Interviewer: How does a binder grip a surface where hydrophobic side chains lie among charged groups and exposed backbone? That is the problem at this site on the 16S rRNA (guanine(966)-N(2))-methyltransferase RsmD from Bacteria division WOR-3.

The target sequence is: MRVSSGRYKGRELEYPRAGLRPTKAITRQAMFNIIGTRVRGARACDLYAGGGSLGIEALSRGAASVVFIEQQATVLRFLRANVRGLPDATVIRGDVLRVLKKLADAGFDLVLADPPYLHELVQATIDRSAEFGVLGPDGWFVAEHHRREMPLAPAGWEMVKQGDYGDTMVSVMRRMA

The starting minibinder, of 72 residues, is: DIEELYERLKRAAKRLEKNPSNKRILDRWLERVRRLRDGGGDEEDREVVIAVARQLIDAVENGLIPLADDSQ

This is the structural model for those sequences.
Amino acid sequence: MRVSSGRYKGRELEYPRAGLRPTKAITRQAMFNIIGTRVRGARACDLYAGGGSLGIEALSRGAASVVFIEQQATVLRFLRANVRGLPDATVIRGDVLRVLKKLADAGFDLVLADPPYLHELVQATIDRSAEFGVLGPDGWFVAEHHRREMPLAPAGWEMVKQGDYGDTMVSVMRRMA
Amino acid sequence: DIEELYERLKRAAKRLEKNPSNKRILDRWLERVRRLRDGGGDEEDREVVIAVARQLIDAVENGLIPLADDSQ
């Protein structure tokens, strides 16, 4: 798959033949259309990064930096290859739910999450992100999830938008003012 | 180099004296970097602390965090 816009447009991302799929191009495009100029200069975090398609797209569109979180060693090999040569990308191996505690009060401008479908990870990830204050006061949390796993905004957060793209949904949340 | 990271983050936090909400964030991460420098930090957290510290340093140095916290 290829980066769709920005300074790395056309960059080819390597993925294994099976077992790891990039975020669908239409969903990724929709996510970044919603995010718009908020990506510019953002300190971002890519949770469940996979091969890095979301975080790398963010860098291409002007994010200042992205921290990528991925647990699986075989996936990490592709992720590290895909971010090779990108100076503002940092890869951390870890279980997202454990790493979120370590990110307490990080204050990210943009958090991107594409958890494995139908494992009850979407709500857990959002709840832990709110519990530990990883999202900054003006930041957006953007999740891709299955339509059968609809998240609720936790206390102190609000839903900004939800997009329907078939089996795939995009939910955008932020902290209440 | 953890010592260099500490000094850069310390300088970045000092620049935010008029932005107390962001200064609190940087001061928290400065303390975490100090602990790693001094051998008292949780080594399991090392990668995360370095990653976030670098983001914060770069954001202040590149003018992405305002130096004063303007109320609205």
């Amino acid at each position: 798959m290829r980066v769709s816009s920005g300074r790395y447009k056309g960059r080819e991302l390597e993925y294994p033949r099976a077992g790891l799929r990039p975020t669908k191009a239409i969903t990724r495009q929709a996510m970044f259309n919603i995010i718009g100029t908020r990506v510019r200069g953002a300190r971002a975090c890519d949770l469940y990064a996979g091969g890095g398609s979301l975080g790398i797209e963010a860098l291409s569109r002007g994010a200042a930096s992205v921290v990528f979180i991925e647990q699986q060693a075989t996936v990490l090999r592709f992720l590290r290859a895909n971010v090779r040569g990108l100076p503002d990308a940092t890869v951390i191996r870890g279980d997202v739910l454990r790493v979120l505690k370590k990110l307490a009060d990080a204050g990210f401008d943009l958090v991107l999450a594409d958890p494995p479908y139908l494992h009850e990870l979407v709500q857990a990830t959002i709840d832990r992100s709110a519990e530990f204050g990883v999202l900054g006061p003006d930041g957006w949390f953007v999740a891709e999830h299955h339509r059968r796993e609809m998240p609720l905004a936790p206390a102190g957060w609000e839903m900004v938008k939800q997009g329907d793209y078939g089996d795939t949904m995009v939910s955008v949340m932020r902290r209440m003012a | 180099d953890i010592e260099e990271l500490y000094e850069r983050l310390k300088r970045a936090a000092k620049r935010l004296e008029k932005n107390p909400s962001n200064k609190r964030i940087l001061d928290r991460w400065l303390e975490r970097v100090r602990r790693l420098r001094d051998g008292g930090g949780d080594e399991e957290d090392r990668e995360v602390v370095i990653a976030v510290a670098r983001q914060l340093i770069d954001a202040v140095e590149n003018g992405l965090i305002p130096l004063a916290d303007d109320s609205q």

Designer: It has to cover the hydrophobic parts while offering partners to the polar ones. Its helix 3 lies across the target's strands and reaches the target's K102 and L103, while helix 2 meets the target loop around D105. All structures and outcomes here come from computation, with no affinity measured.

Interviewer: What does R32->K + D45->P do?

Designer: The predicted effect is strongly negative. In the starting binder, R32 in helix 2 hydrogen-bonds to the backbone of target K102, and D45 in helix 3 forms a salt bridge with that lysine. The mutant cannot be placed reliably. Proline removes the charge and may distort the helix, though this pair cannot isolate its role.

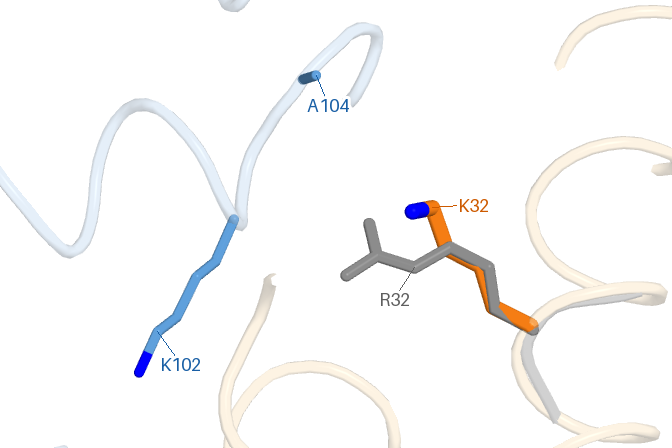
Binder R32->K is overlaid on the earlier pose, with the old side chain gray, the new one orange, and target K102 and A104 blue. Here and below, any dashes link polar atoms that lie close in one sampled model; the text follows the consensus of the predictions, so the two can differ.

Interviewer: And Q55->M?

Designer: Its predicted effect is negative. From helix 3, Q55 hydrogen-bonds to target S65 and the backbone of target A44, while resting against the target's R43, V67 and F108. Methionine is similar in size but lacks the amide, which may be why no dependable pose emerges.

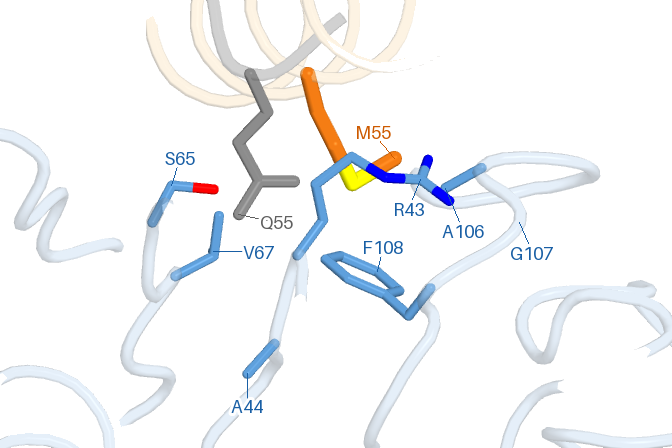
Binder Q55->M is shown with target R43, A44, S65, V67 and F108.

Interviewer: What about R32->K + E47->A?

Designer: The predicted effect is positive, and this becomes the working design. The backbone hydrogen bond from binder position 32 moves from target K102 to A104, while A47 in helix 3 keeps the contact with target I92. The binder's D42 and E44 gain salt bridges to target K102 and R98 respectively, and its D58 no longer sits near the like charge of target D88. Better charge pairing may explain the gain, but neither change can take sole credit.

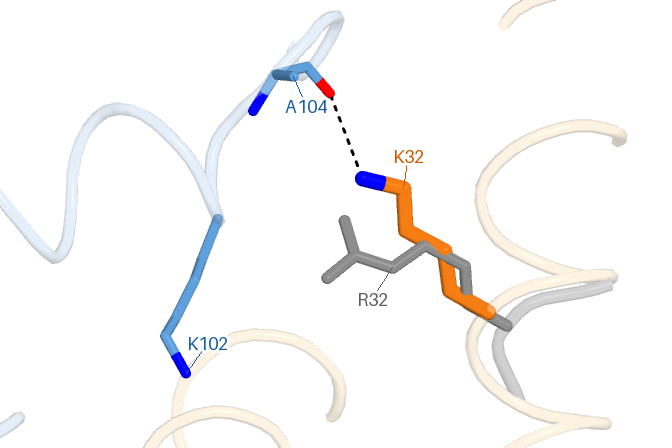
Binder R32->K appears beside target K102 and A104.

Interviewer: How does E44->L fare?

Designer: It has a positive predicted effect and joins the working design. The glutamate in helix 3 forms salt bridges with target R98 and K102 and touches target V99. Leucine gives up both bridges but still lies against V99 and K102. Presumably a hydrophobic side chain suits the valine and the lysine's hydrocarbon stem, while exposed salt bridges contribute less than their appearance suggests.

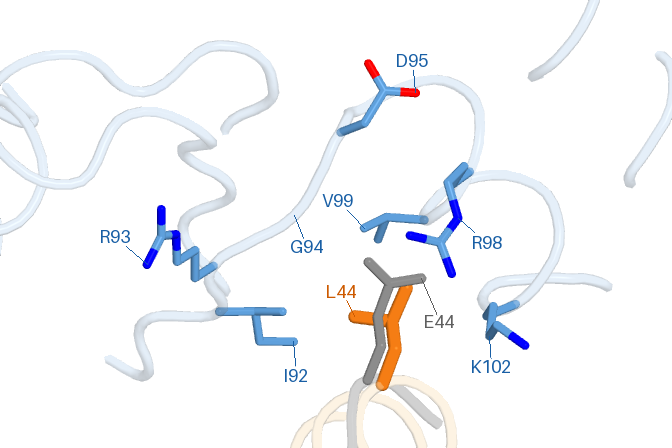
Binder E44->L is shown among target R98, V99 and K102.

Interviewer: What comes of S21->Q + L64->H?

Designer: Here the predicted effect is positive, so both are carried forward. In helix 2, S21 has no consistent partner, whereas Q21 reaches target P137. In the binder's loop, H64 keeps leucine's contact with target A64 and adds target G41. Either addition could help, even though binder D58 is again close to target D88.

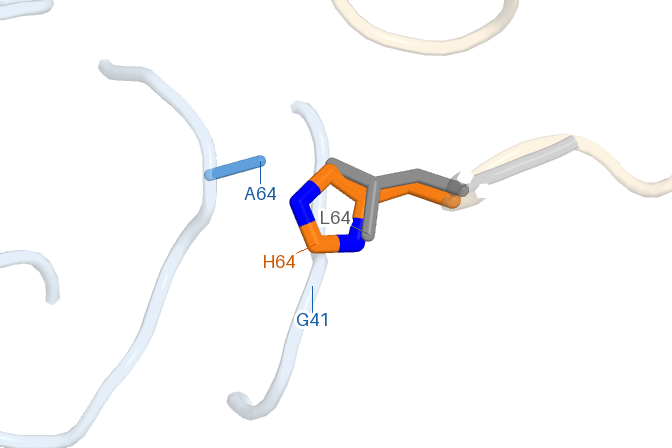
Binder L64->H is drawn with target G41 and A64.

Interviewer: And V48->W?

Designer: The predicted effect is sharply negative. V48, in helix 3, nestles against the target's I92, K102 and L103. With tryptophan there is no trustworthy pose, which suggests that the large ring cannot fit between the helix and this patch.

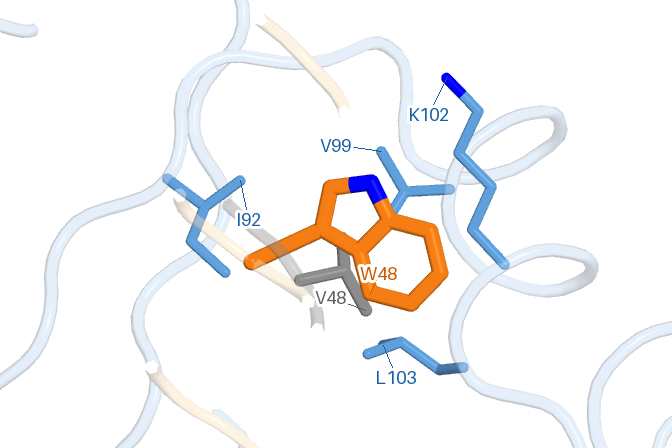
Binder V48->W appears with target I92, V99, K102 and L103.

Interviewer: What about I25->V + H64->V?

Designer: That mutant's predicted effect is negative. I25 in helix 2 only grazes the target, and valine grazes less of it. V64 still meets target G41 and A64, but binder Q21 loses target P137. Thinner contact at the edges is a possible cause, with the two changes' shares unknown.

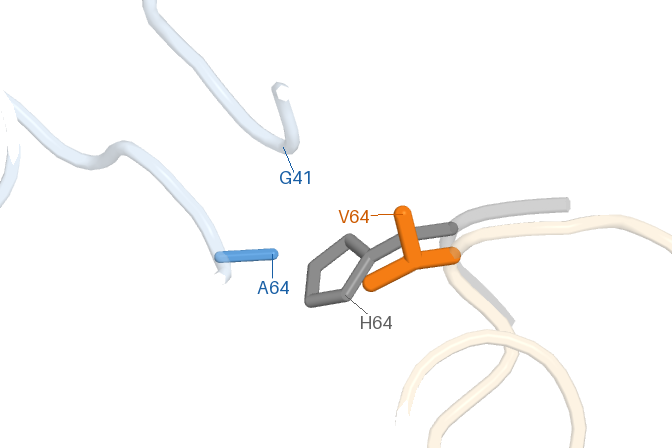
Binder H64->V is shown beside target G41 and A64.

Interviewer: How does V48->I + S71->N compare?

Designer: The predicted effect is about neutral, so the working design stands. Isoleucine keeps valine's contacts and adds target V99. Binder position 71, in the tail, has no lasting contact as either serine or asparagine.

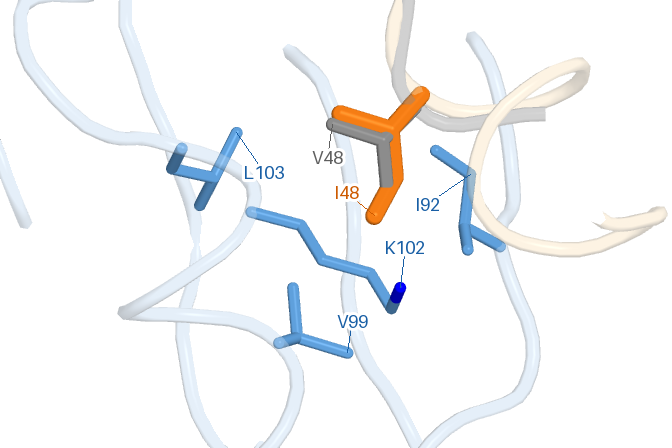
Binder V48->I is drawn among target I92, V99, K102 and L103.

Interviewer: What happens with D42->E + L44->H?

Designer: A large negative effect is predicted. D42, in a binder loop, pairs with target K102, and glutamate loses that bridge despite having the same charge. Binder H44 still touches K102 but lacks leucine's contact with target V99. Both losses plausibly loosen the hold on this target helix.

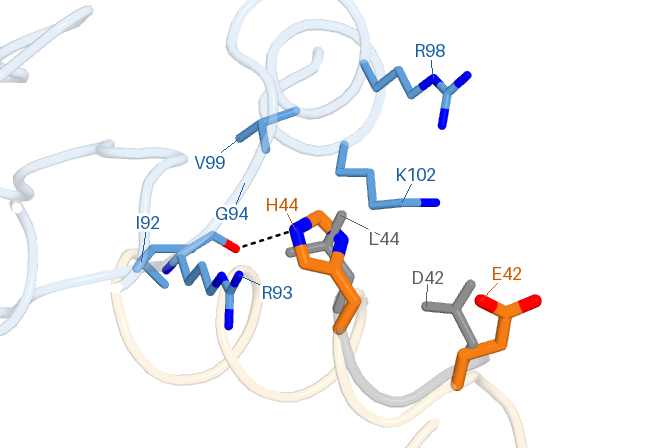
Binder D42->E + L44->H appears with target R98, V99 and K102.

Interviewer: And V48->I alone?

Designer: The prediction is essentially unchanged, and valine stays. Isoleucine again adds target V99 to no clear benefit. This spot seems to have room for an extra carbon, though not for tryptophan's ring.

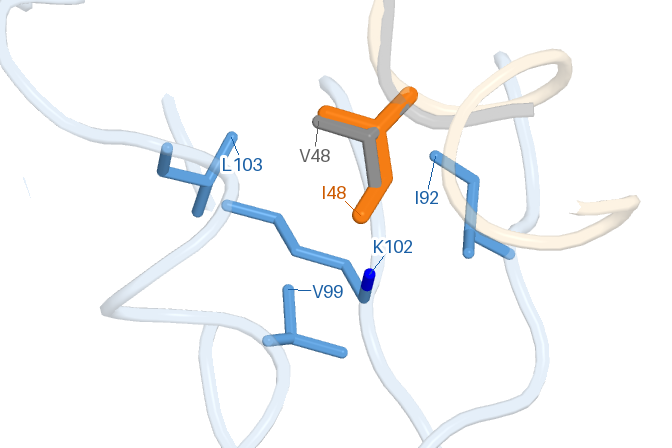
Binder V48->I is shown with target I92, V99, K102 and L103.

Interviewer: What does R28->M + H64->T do?

Designer: Its predicted effect is negative. R28 in helix 2 both rests on target D105 and forms a salt bridge with it, whereas methionine keeps only the packing. Binder T64 merely brushes target G41 and A64, where histidine makes fuller contact. Either loss could account for the result.

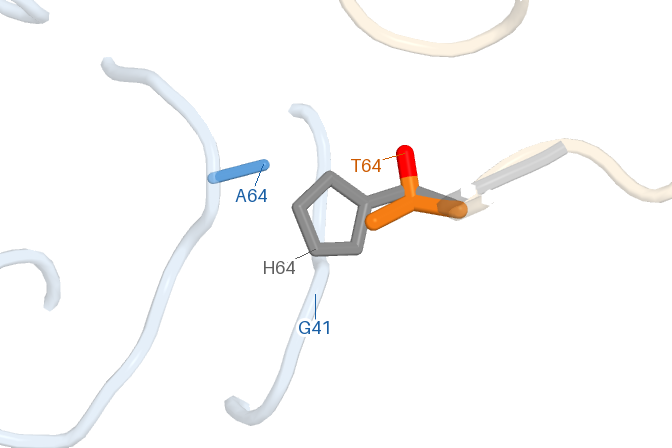
Binder H64->T is drawn beside target G41 and A64.

Interviewer: How about W29->Y + Q55->F?

Designer: The predicted effect is strongly negative. W29 in helix 2 covers target L103, D105 and A106 and hydrogen-bonds to the D105 backbone, while tyrosine bonds to the backbone of target A104. Binder F55 touches target V67 and F108 and bonds to target R43 through its own backbone, but glutamine's hydrogen bonds to target S65 and A44 are gone. The binder shifts, gaining contacts through I25 and V52 and losing others through Q21, R28 and K32. The original pair probably helps set its position.

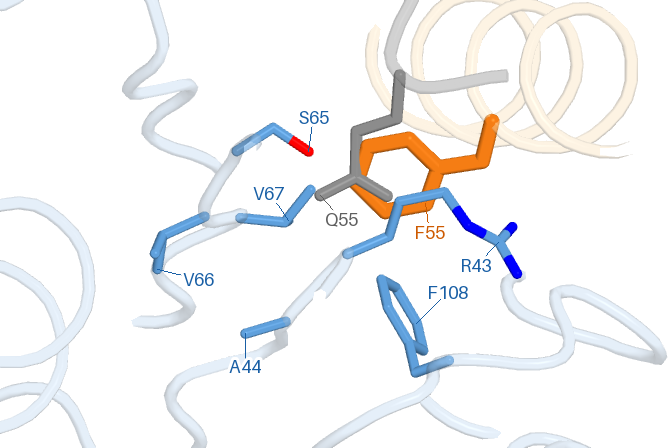
Binder Q55->F appears among target R43, A44, S65, V67 and F108.

Interviewer: And Q21->F + L56->Y?

Designer: This pair has a negative predicted effect. Binder F21 touches target P137, as glutamine does. In helix 3, Y56 keeps leucine's contact with target R43 and adds hydrogen bonds to it and to the backbone of target A106. However, binder Q55 loses its bond to R43, and binder K32 its bond to target A104. The new bonds may come at the expense of more useful ones.

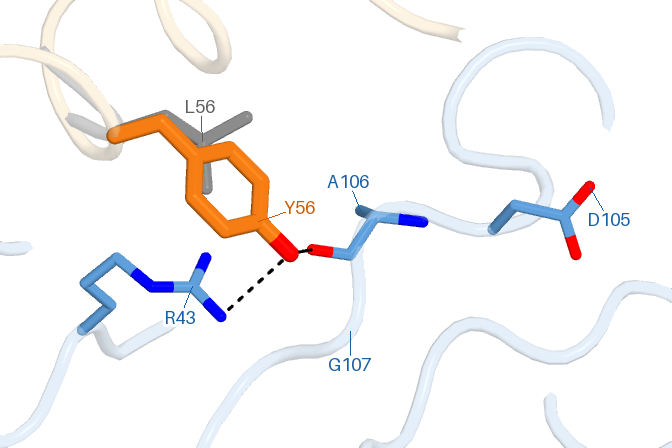
Binder L56->Y is shown with target R43, D105, A106 and G107.

Interviewer: What comes of W29->L + Q55->R?

Designer: The predicted effect is heavily negative, and no reliable pose remains. Leucine cannot supply tryptophan's hydrogen bond to the target's D105 backbone, and arginine would put a long, positive side chain near target R43. Both are reasonable suspects, but they cannot be separated here.

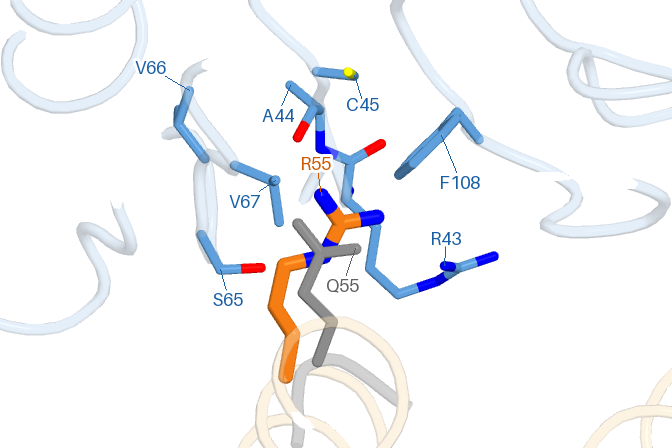
Binder Q55->R is overlaid on the earlier pose with target R43, A44, S65 and V67.

Interviewer: How does R28->F + L44->T fare?

Designer: Its predicted effect is large and negative. Binder F28 touches target D105 without the salt bridge, and T44 keeps target K102 but loses target V99. The binder's K32 also loses its backbone bond, although its V52 gains target A106. As with histidine at binder position 44, losing V99 may matter, but both mutants also lose a salt bridge.

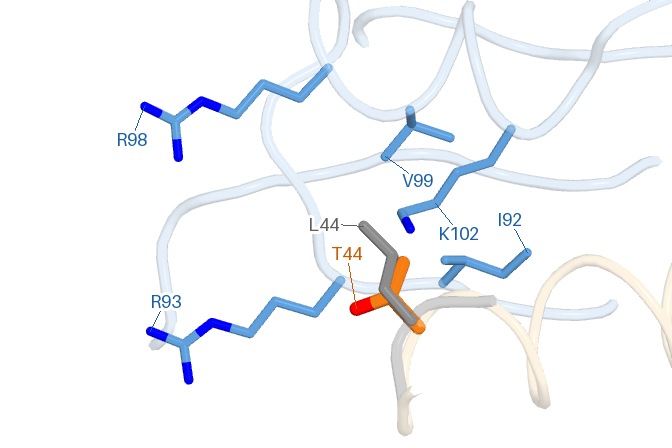
Binder L44->T is drawn near target R98, V99 and K102.

Interviewer: What about A59->R?

Designer: The predicted effect is strongly negative. A59 in helix 3 sits against target R43. Arginine keeps that contact and gains a salt bridge with target D109, but brings its positive charge close to R43. Repulsion, perhaps with crowding, seems to outweigh the new bridge.

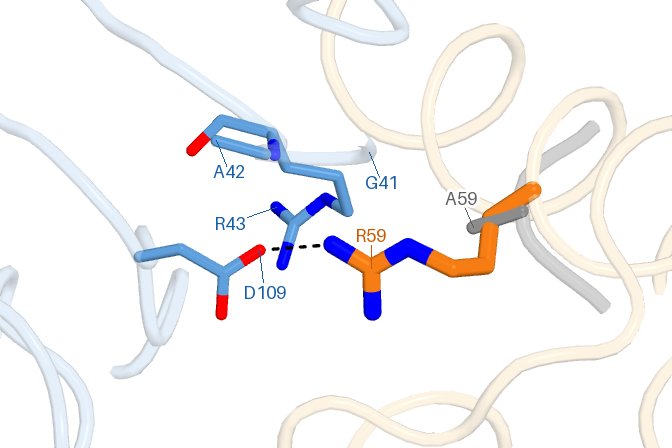
Binder A59->R appears with target G41, A42, R43 and D109.

Interviewer: Which design comes out best overall?

Designer: The working design carrying S21->Q + R32->K + E44->L + E47->A + L64->H. Against the start, the predicted effect is strongly positive, and the interface is modelled with confidence.

Its sequence is: DIEELYERLKRAAKRLEKNPQNKRILDRWLEKVRRLRDGGGDELDRAVVIAVARQLIDAVENGHIPLADDSQ

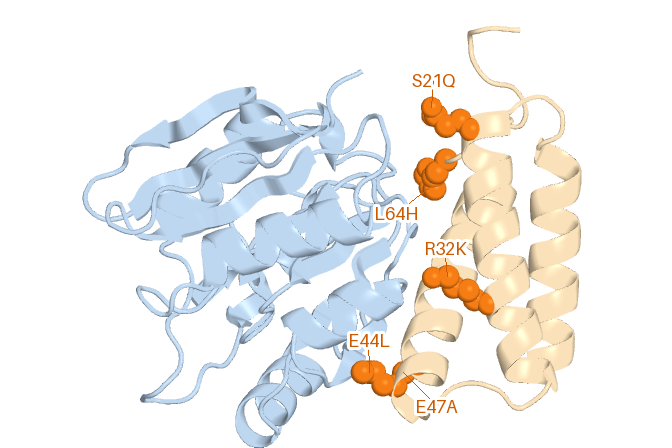
The whole complex is shown with the target pale blue, the binder pale orange, and side chains that differ from the start as orange spheres.

Interviewer: So what does this target want from a binder?

Designer: The predictions favor aliphatic side chains on the patch formed by target I92, V99, K102 and L103: leucine at binder position 44, and valine or isoleucine at 48. Around it they favor matched charges, with binder D42 and D45 facing target K102, and binder R28 facing target D105.

They also favor hydrogen bonds, from binder W29 and K32 to the target's loop backbone and from binder Q55 to target R43, A44 and S65. The binder's Q21 and H64 cover the edges, and its small, neutral A59 suits the space beside target R43. The evidence is clearest for binder positions 44, 48, 55 and 59, where single changes isolate the effect.

On the binder, the predictions argue against great bulk at 48, losing the amide at 55, positive charge at 59, and probably proline at 45. They give no reason to chase extra contacts at the cost of existing hydrogen bonds.